# Mutating a minibinder against phage tail assembly chaperone G

The binder covered a largely helical surface of phage tail assembly chaperone G from Lactobacillales. Hydrophobic side chains from two helical stretches formed most of the patch, bordered by polar residues and a glycine-containing loop that led into a lysine-rich tail. All structures and outcomes described here were computed, and none came from an experiment.

Target sequence: MAISISFKVDGKMNTFKKDDIYFSDNIRAVKHTIVQSKFYNSDDPTPEKYEEMQDDFCEMIADIFNNEFSADQFKRGLSLSSHKKAEEIFTLALGGKVKKDEKEKK

Starting minibinder, 74 residues: SSYNILQAIIAAGAKYLELRKQGYDLDDFSEDELRKIFGDIFEKSDFETFEIFMQAFKTLRDLLSDDEIRDLAQ

This is the structural model for those sequences.
């Protein structure tokens, strides 16, 4: 299953591609769900812990793309409007379904 | 959605802990038995297949102790 993501690097839009999602990507995504669960179920959620969780999300995306970009490059270059694509990649890496008819049946 | 996927994994953890209290592990069950035990959780989830759902849960089980799973499920 080919995936891609686009974001700005040094002010210029870049597109990064991956030929498939592999089992190692699934494992990495499950590790992020553990991080995510620990934050949202915590009795002591702080802004610092929120940022650590989001940094792990960015590290996961970078890992899935074989570190062709760093987590920091991704974090700084991804628009809020493009964040949906990153969430879709996370869902696909977990083995979940993504809404397939966003244009046709909404 | 990733939230739905996460909730399914957490629900599987709770069910798994019930089995552990009875002295079982996942390896004590056939695939057909696992479908009976976990099938409702899978059917409410956004996982593509039951096999993928079970593999994601097994990954989480391998990474966490029973106590850590209990903390996530609460």
């Amino acid at each position: 299953m080919a995936i891609s993501i686009s974001f700005k690097v040094d002010g210029k839009m870049n597109t990064f591609k991956k030929d498939d999602i592999y089992f190692s990507d699934n494992i990495r995504a499950v590790k992020h769900t553990i991080v995510q669960s620990k934050f949202y179920n915590s009795d002591d959620p702080t802004p610092e812990k929120y940022e650590e969780m989001q940094d792990d999300f960015c590290e996961m995306i970078a890992d899935i793309f074989n570190n062709e970009f760093s987590a920091d490059q991704f974090k700084r270059g991804l628009s809020l409007s493009s964040h949906k694509k990153a969430e879709e990649i996370f869902t696909l890496a977990l083995g979940g379904k993504v809404k397939k008819d966003e244009k046709e049946k909404k | 959605s990733s939230y739905n996927i996460l909730q399914a994994i957490i629900a599987a953890g709770a069910k798994y802990l019930e089995l552990r209290k009875q002295g079982y592990d996942l390896d004590d069950f056939s695939e057909d038995e696992l479908r009976k035990i976990f099938g409702d959780i899978f059917e409410k989830s956004d996982f593509e297949t039951f096999e993928i759902f079970m593999q994601a849960f097994k990954t989480l089980r391998d990474l966490l102790s029973d106590d850590e799973i209990r903390d996530l499920a609460q």

The binder met this surface with helices 1, 3 and 4 and nearby loops. Each mutant was compared with the reference, the best design up to that point, beginning with the starting sequence.

## 1. Ala56 to Leu

Ala56, in binder helix 3, only grazed the target's Val30 and Leu94. The leucine mutant ranked worse. It could not be placed reliably on the target, but the larger side chain may have lacked room.

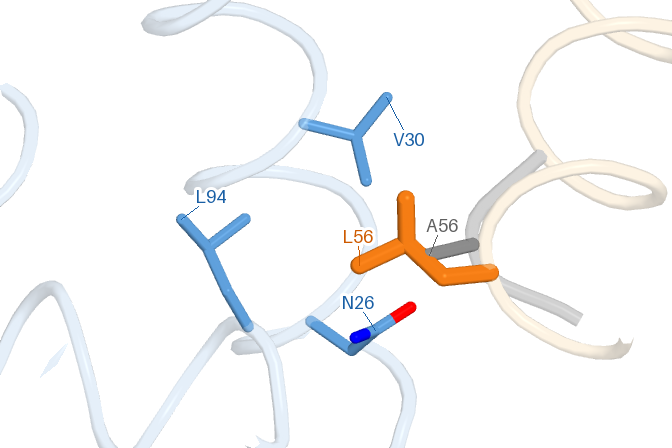
Ala56 to Leu near target Asn26, Val30 and Leu94, with the old side chain gray, the new one orange and target residues blue. The close-ups each come from a single predicted structure, whose polar contacts are dashed; a bond that most other predictions lack is treated as absent in the text.

## 2. Gln55 to Leu

Gln55, also in helix 3, rested against target Phe23. Leucine was predicted to impair binding. No dependable complex emerged to explain why a hydrophobic residue fared poorly beside an aromatic ring.

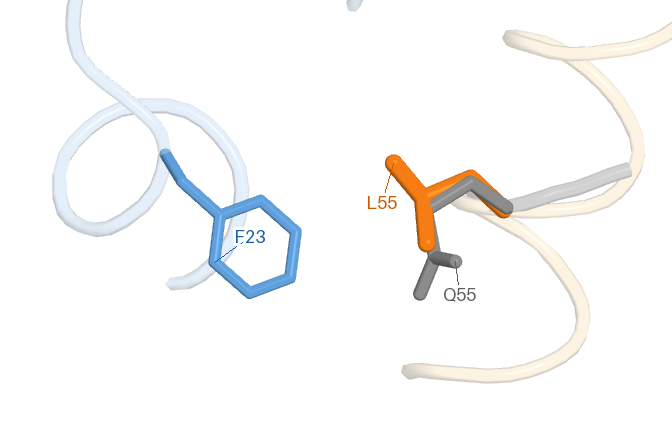
Gln55 to Leu beside target Phe23.

## 3. Leu64 to Ala

From a binder loop, Leu64 contacted target Ile34. Shortened to alanine, it underperformed in silico. The binding geometry was uncertain, though losing hydrophobic cover over Ile34 was a plausible cause.

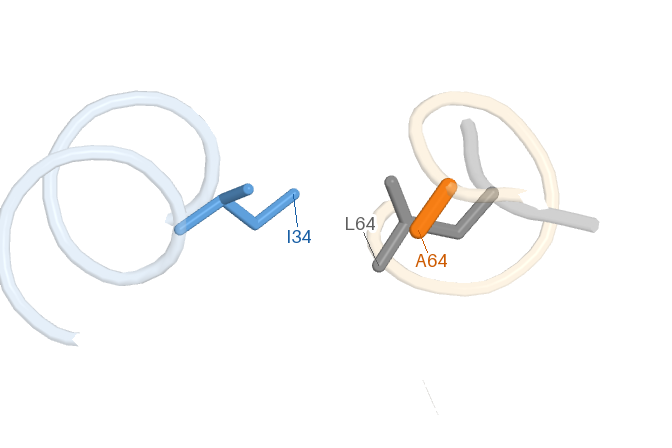
Leu64 to Ala beside target Ile34.

## 4. Phe47 to Arg

The binder's loop residue Phe47 lightly brushed the target from Leu94 to Lys97. With arginine, the mutant ranked far worse and had no trustworthy placement. The ring may have supported the shape of its own loop, a role that target contacts would not reveal.

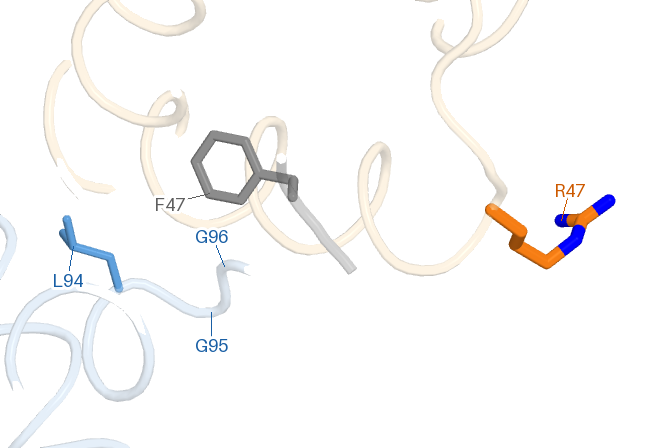
Phe47 to Arg, overlaid on the reference pose, with target Leu94, Gly95 and Gly96.

## 5. Leu63 to Asp

Leu63, in helix 3, lay against target Lys31 and Ile34. Aspartate made the modelled interface deteriorate sharply, leaving no reliable arrangement. Although a lysine was nearby, putting a short, charged group against Ile34 probably cost more than a salt bridge could repay.

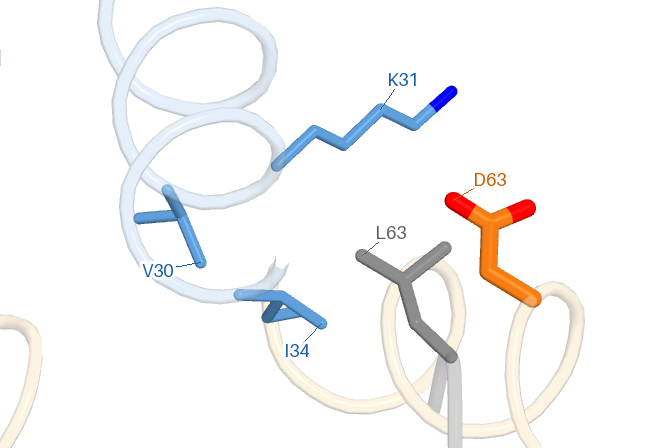
Leu63 to Asp with target Val30, Lys31 and Ile34.

## 6. Ser2 to Asn

In helix 1, Ser2 hydrogen-bonded to target Glu87, touched Phe90 and made a backbone hydrogen bond with Thr91. Asparagine ranked about the same and was not kept. It contacted Phe90 and Thr91 and hydrogen-bonded to the latter, perhaps offsetting the lost Glu87 bond.

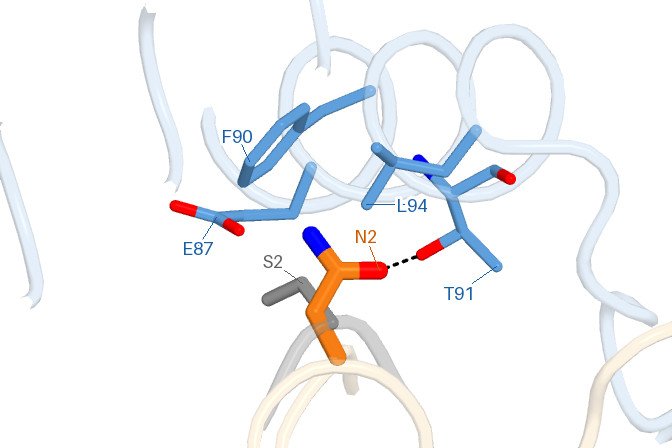
Ser2 to Asn with target Glu87, Phe90 and Thr91.

## 7. Thr59 to Asn

Thr59, in helix 3, sat against target Ile27 and Val30. Predicted binding was essentially unchanged with asparagine, so threonine stayed. Asn59 hydrogen-bonded to target Asn26 instead, while binder Leu60 picked up Val30, apparently an even exchange.

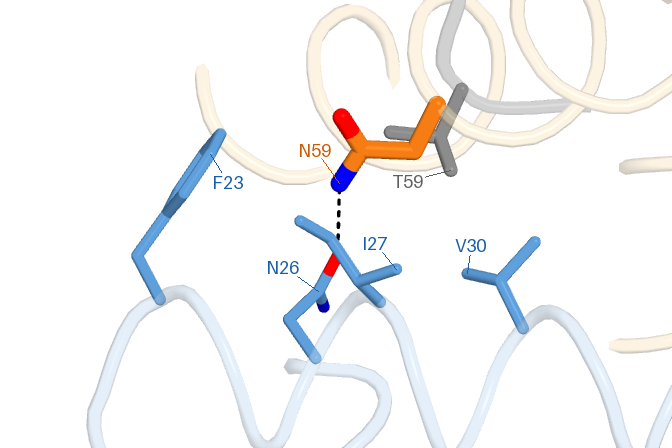
Thr59 to Asn with target Asn26, Ile27 and Val30.

## 8. Phe47 to Gln

Glutamine replaced the ring that skimmed target Leu94 through Lys97. This mutant underperformed badly in silico, and its position on the target was unresolved. Since neutral glutamine fared like arginine, loss of the hydrophobic ring seemed a likelier cause than charge.

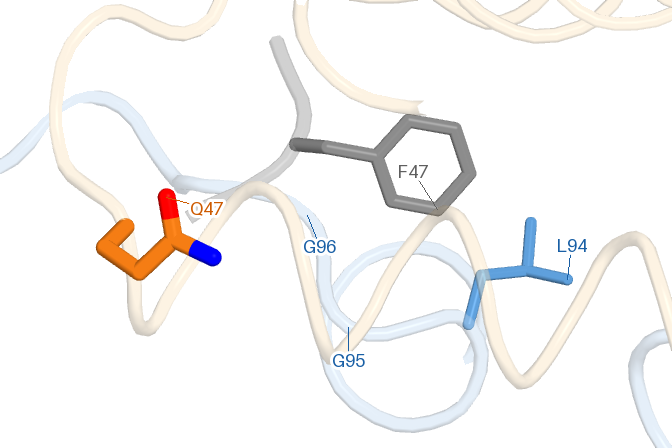
Phe47 to Gln, overlaid on the reference pose, with target Leu94, Gly95 and Gly96.

## 9. Ala56 to Phe

Phenylalanine replaced the alanine that just reached target Val30 and Leu94. The mutation was predicted to impair binding and gave no well-defined complex. Together with leucine, it suggested a space suited to a small residue.

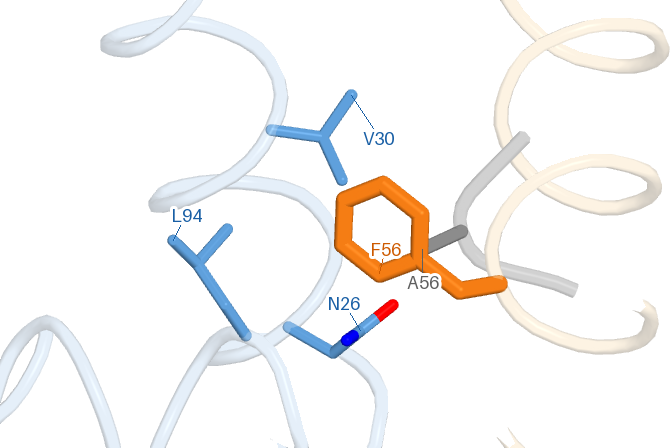
Ala56 to Phe with target Asn26, Val30 and Leu94.

## 10. Leu72 to Phe

Leu72, in helix 4, touched target Ser37 and made a backbone hydrogen bond with Asn41. The phenylalanine mutant ranked better and became the reference. It kept those contacts, reached Ile34 and added a backbone bond with Ser37, while binder Asp71 gained one with Asn41. The broader ring probably seated helix 4 more snugly.

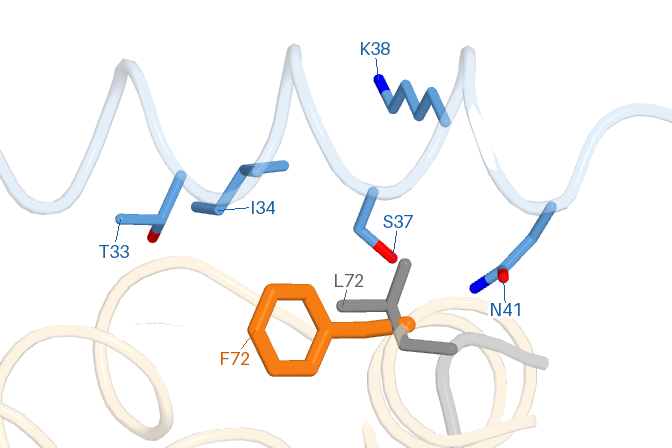
Leu72 to Phe with target Thr33, Ile34, Ser37 and Asn41.

## 11. Asp46 to Trp

Asp46, in a binder loop, shared a backbone-to-backbone hydrogen bond with target Lys97. Tryptophan was predicted to impair binding severely. No reliable pose was found, but the aspartate's negative charge may have complemented the target's lysine-rich tail.

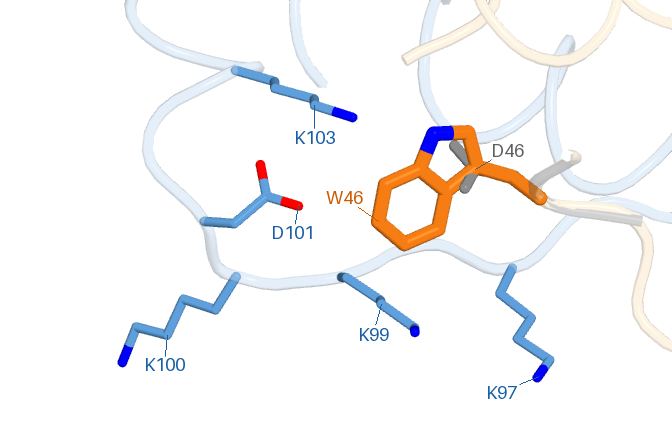
Asp46 to Trp with target Lys97, Lys99, Lys100, Asp101 and Lys103.

## 12. Leu63 to Tyr

Tyrosine replaced the leucine spanning target Lys31 and Ile34, and the modelled interface deteriorated. Tyr63 retained only Lys31. Binder Leu6 also lost contact with target Gln36, and Phe72 its backbone bond with Asn41. Like aspartate, tyrosine seemed a poor substitute for leucine against Ile34.

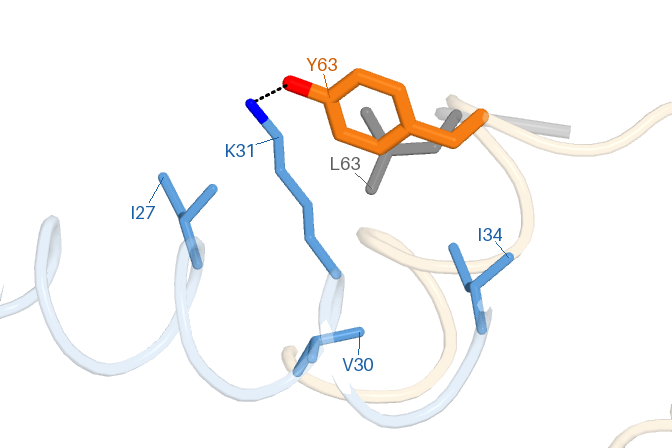
Leu63 to Tyr with target Ile27, Val30, Lys31 and Ile34.

## 13. Ile10 to Lys

Ile10, in helix 1, had no consistent contact with the target. The lysine mutant outperformed the reference in silico and replaced it, carrying Phe72 forward. Lys10 hydrogen-bonded to target Asn41, although binder Leu6 lost its contact with Gln36. The likely advantage was a long, flexible side chain delivering a donor to a polar partner.

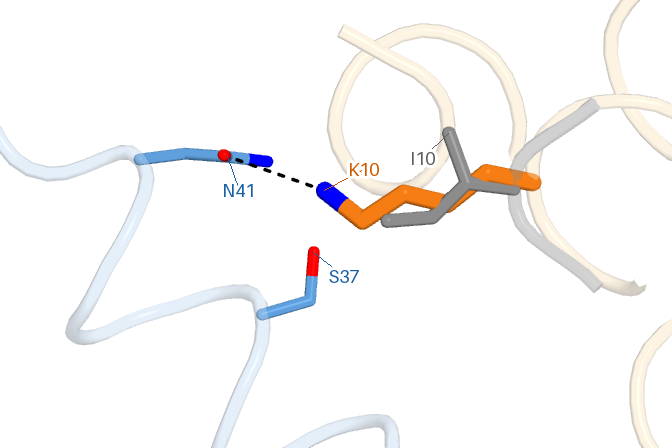
Ile10 to Lys with target Ser37 and Asn41.

## 14. Asp46 to Tyr

Tyrosine replaced the aspartate whose backbone paired with target Lys97. The mutant ranked far worse. That pairing survived, but binder Lys10 and Phe72 both lost their bonds with target Asn41. The two aromatic substitutions suggested that the side chain mattered too, through its charge or small size.

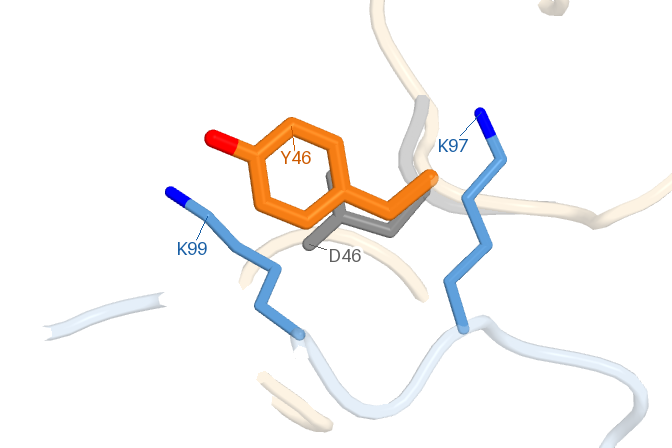
Asp46 to Tyr with target Lys97 and Lys99.

## 15. Phe72 to Ile

In the reference, Phe72 now covered target Thr33, Ile34 and Ser37, with backbone bonds to Ser37 and Asn41. Isoleucine underperformed by a wide margin in silico. It lost the Thr33 contact and the Ser37 bond, and binder Ile5 parted from target Gly96. Hydrophobicity without the ring's breadth appeared insufficient.

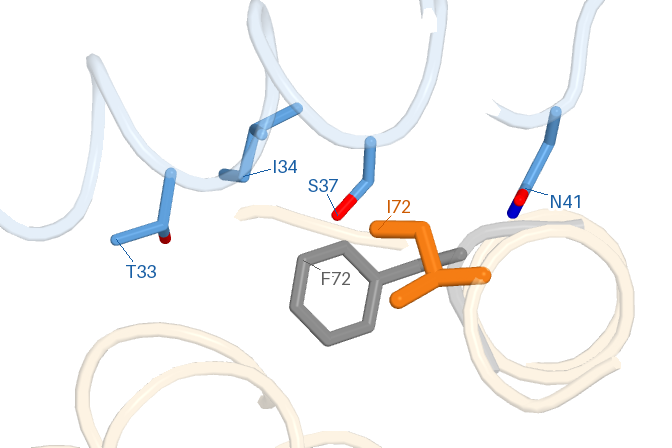
Phe72 to Ile with target Thr33, Ile34, Ser37 and Asn41.

## 16. Gln74 to Met

Gln74, the binder's C-terminal residue, made a backbone hydrogen bond with target Asn41. Methionine left the ranking about level and was not adopted. It made only glancing contact with Asn41, suggesting that this terminal bond contributed little.

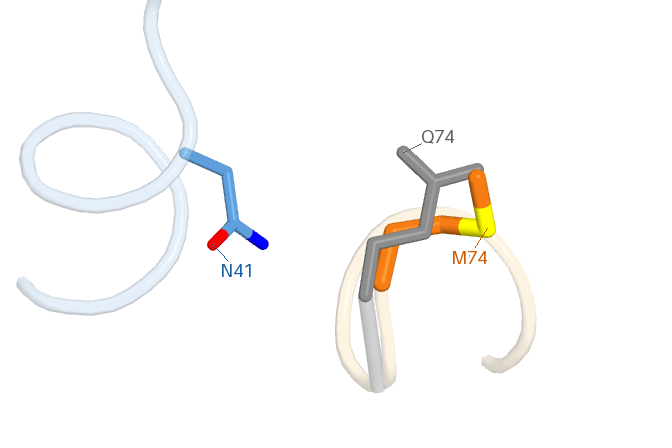
Gln74 to Met beside target Asn41.

## 17. Ile52 to Asn

Ile52, in helix 3, leaned on target Gly95. Asparagine was predicted to improve binding, and joined Lys10 and Phe72 in the reference. It preserved the contact and added a hydrogen bond to the Gly95 backbone. Glycine leaves its backbone accessible, which probably suited an amide better than a hydrocarbon.

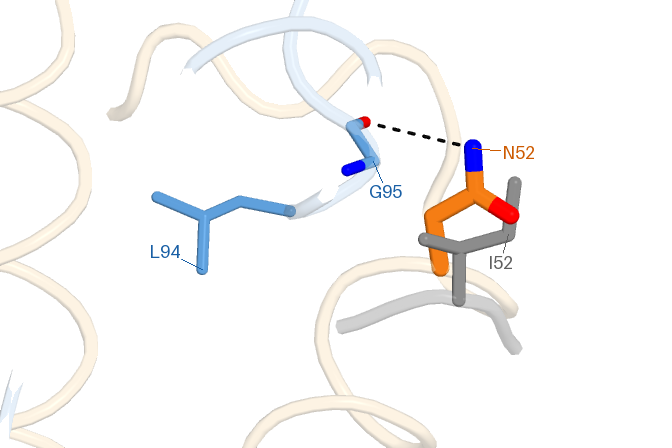
Ile52 to Asn with target Leu94 and Gly95.

## 18. Phe72 to Ser

Serine replaced the ring lying across target Thr33, Ile34 and Ser37. The modelled interface deteriorated greatly. Backbone bonds with Ser37 and Asn41 remained, but the packing vanished, and binder Leu60 lost touch with target Val30 and Ile34. Those bonds apparently could not make up for the missing ring.

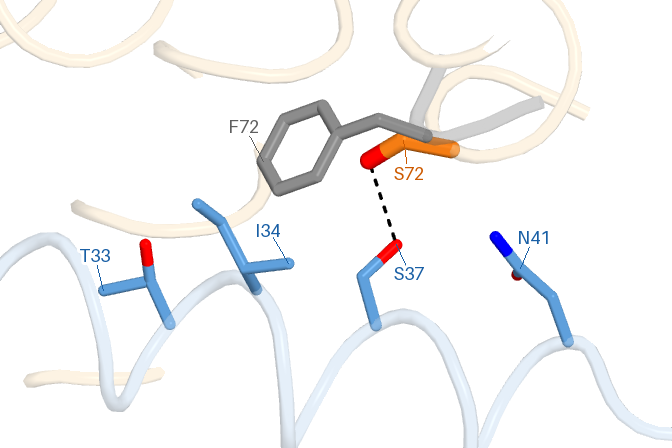
Phe72 to Ser with target Thr33, Ile34, Ser37 and Asn41.

## 19. Gln55 to Ile

Isoleucine took the place of the glutamine against target Phe23. The mutant ranked on a par with the reference, which was retained. Ile55 still touched Phe23. The contacts did not explain why isoleucine was tolerated when leucine, in an earlier reference, was not.

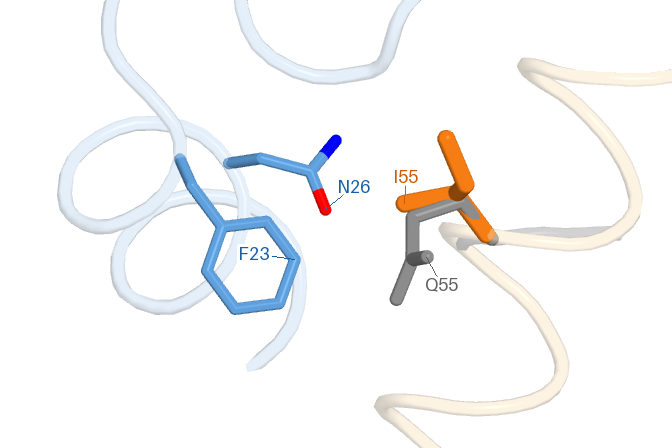
Gln55 to Ile with target Phe23 and Asn26.

## The final design and the target's preferences

The best design combined Ile10 to Lys, Ile52 to Asn and Leu72 to Phe. It ranked far better than the start, and its interface was predicted with confidence.

Final sequence: SSYNILQAIKAAGAKYLELRKQGYDLDDFSEDELRKIFGDIFEKSDFETFENFMQAFKTLRDLLSDDEIRDFAQ

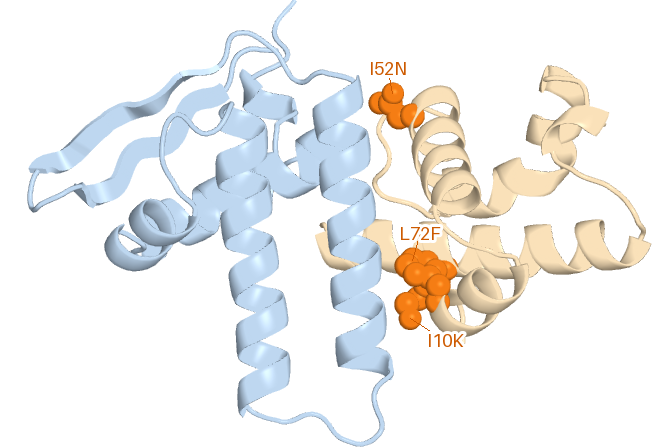
The final complex, with the target pale blue, the binder pale orange and side chains that differ from the start as orange spheres.

The predictions favored hydrophobic cover over target Ile27, Val30 and Ile34, supplied by binder Thr59, Leu60, Leu63, Leu64 and Phe72. Leucine was preferred at 63 and 64, and an aromatic ring at 72. Around this patch they favored polar side chains able to form hydrogen bonds: Lys10 to target Asn41, and Asn52 to the Gly95 backbone. The binder loop that paired its backbone with target Gly95 and Lys97 did best with aspartate at 46 and phenylalanine at 47.

Binder positions 2, 59 and 74 tolerated the one alternative each received, and 55 accepted isoleucine but not leucine. The predictions argued against bulk at 56, aromatics at 46, polar residues at 47, aspartate or tyrosine at 63, and smaller side chains at 64 or 72.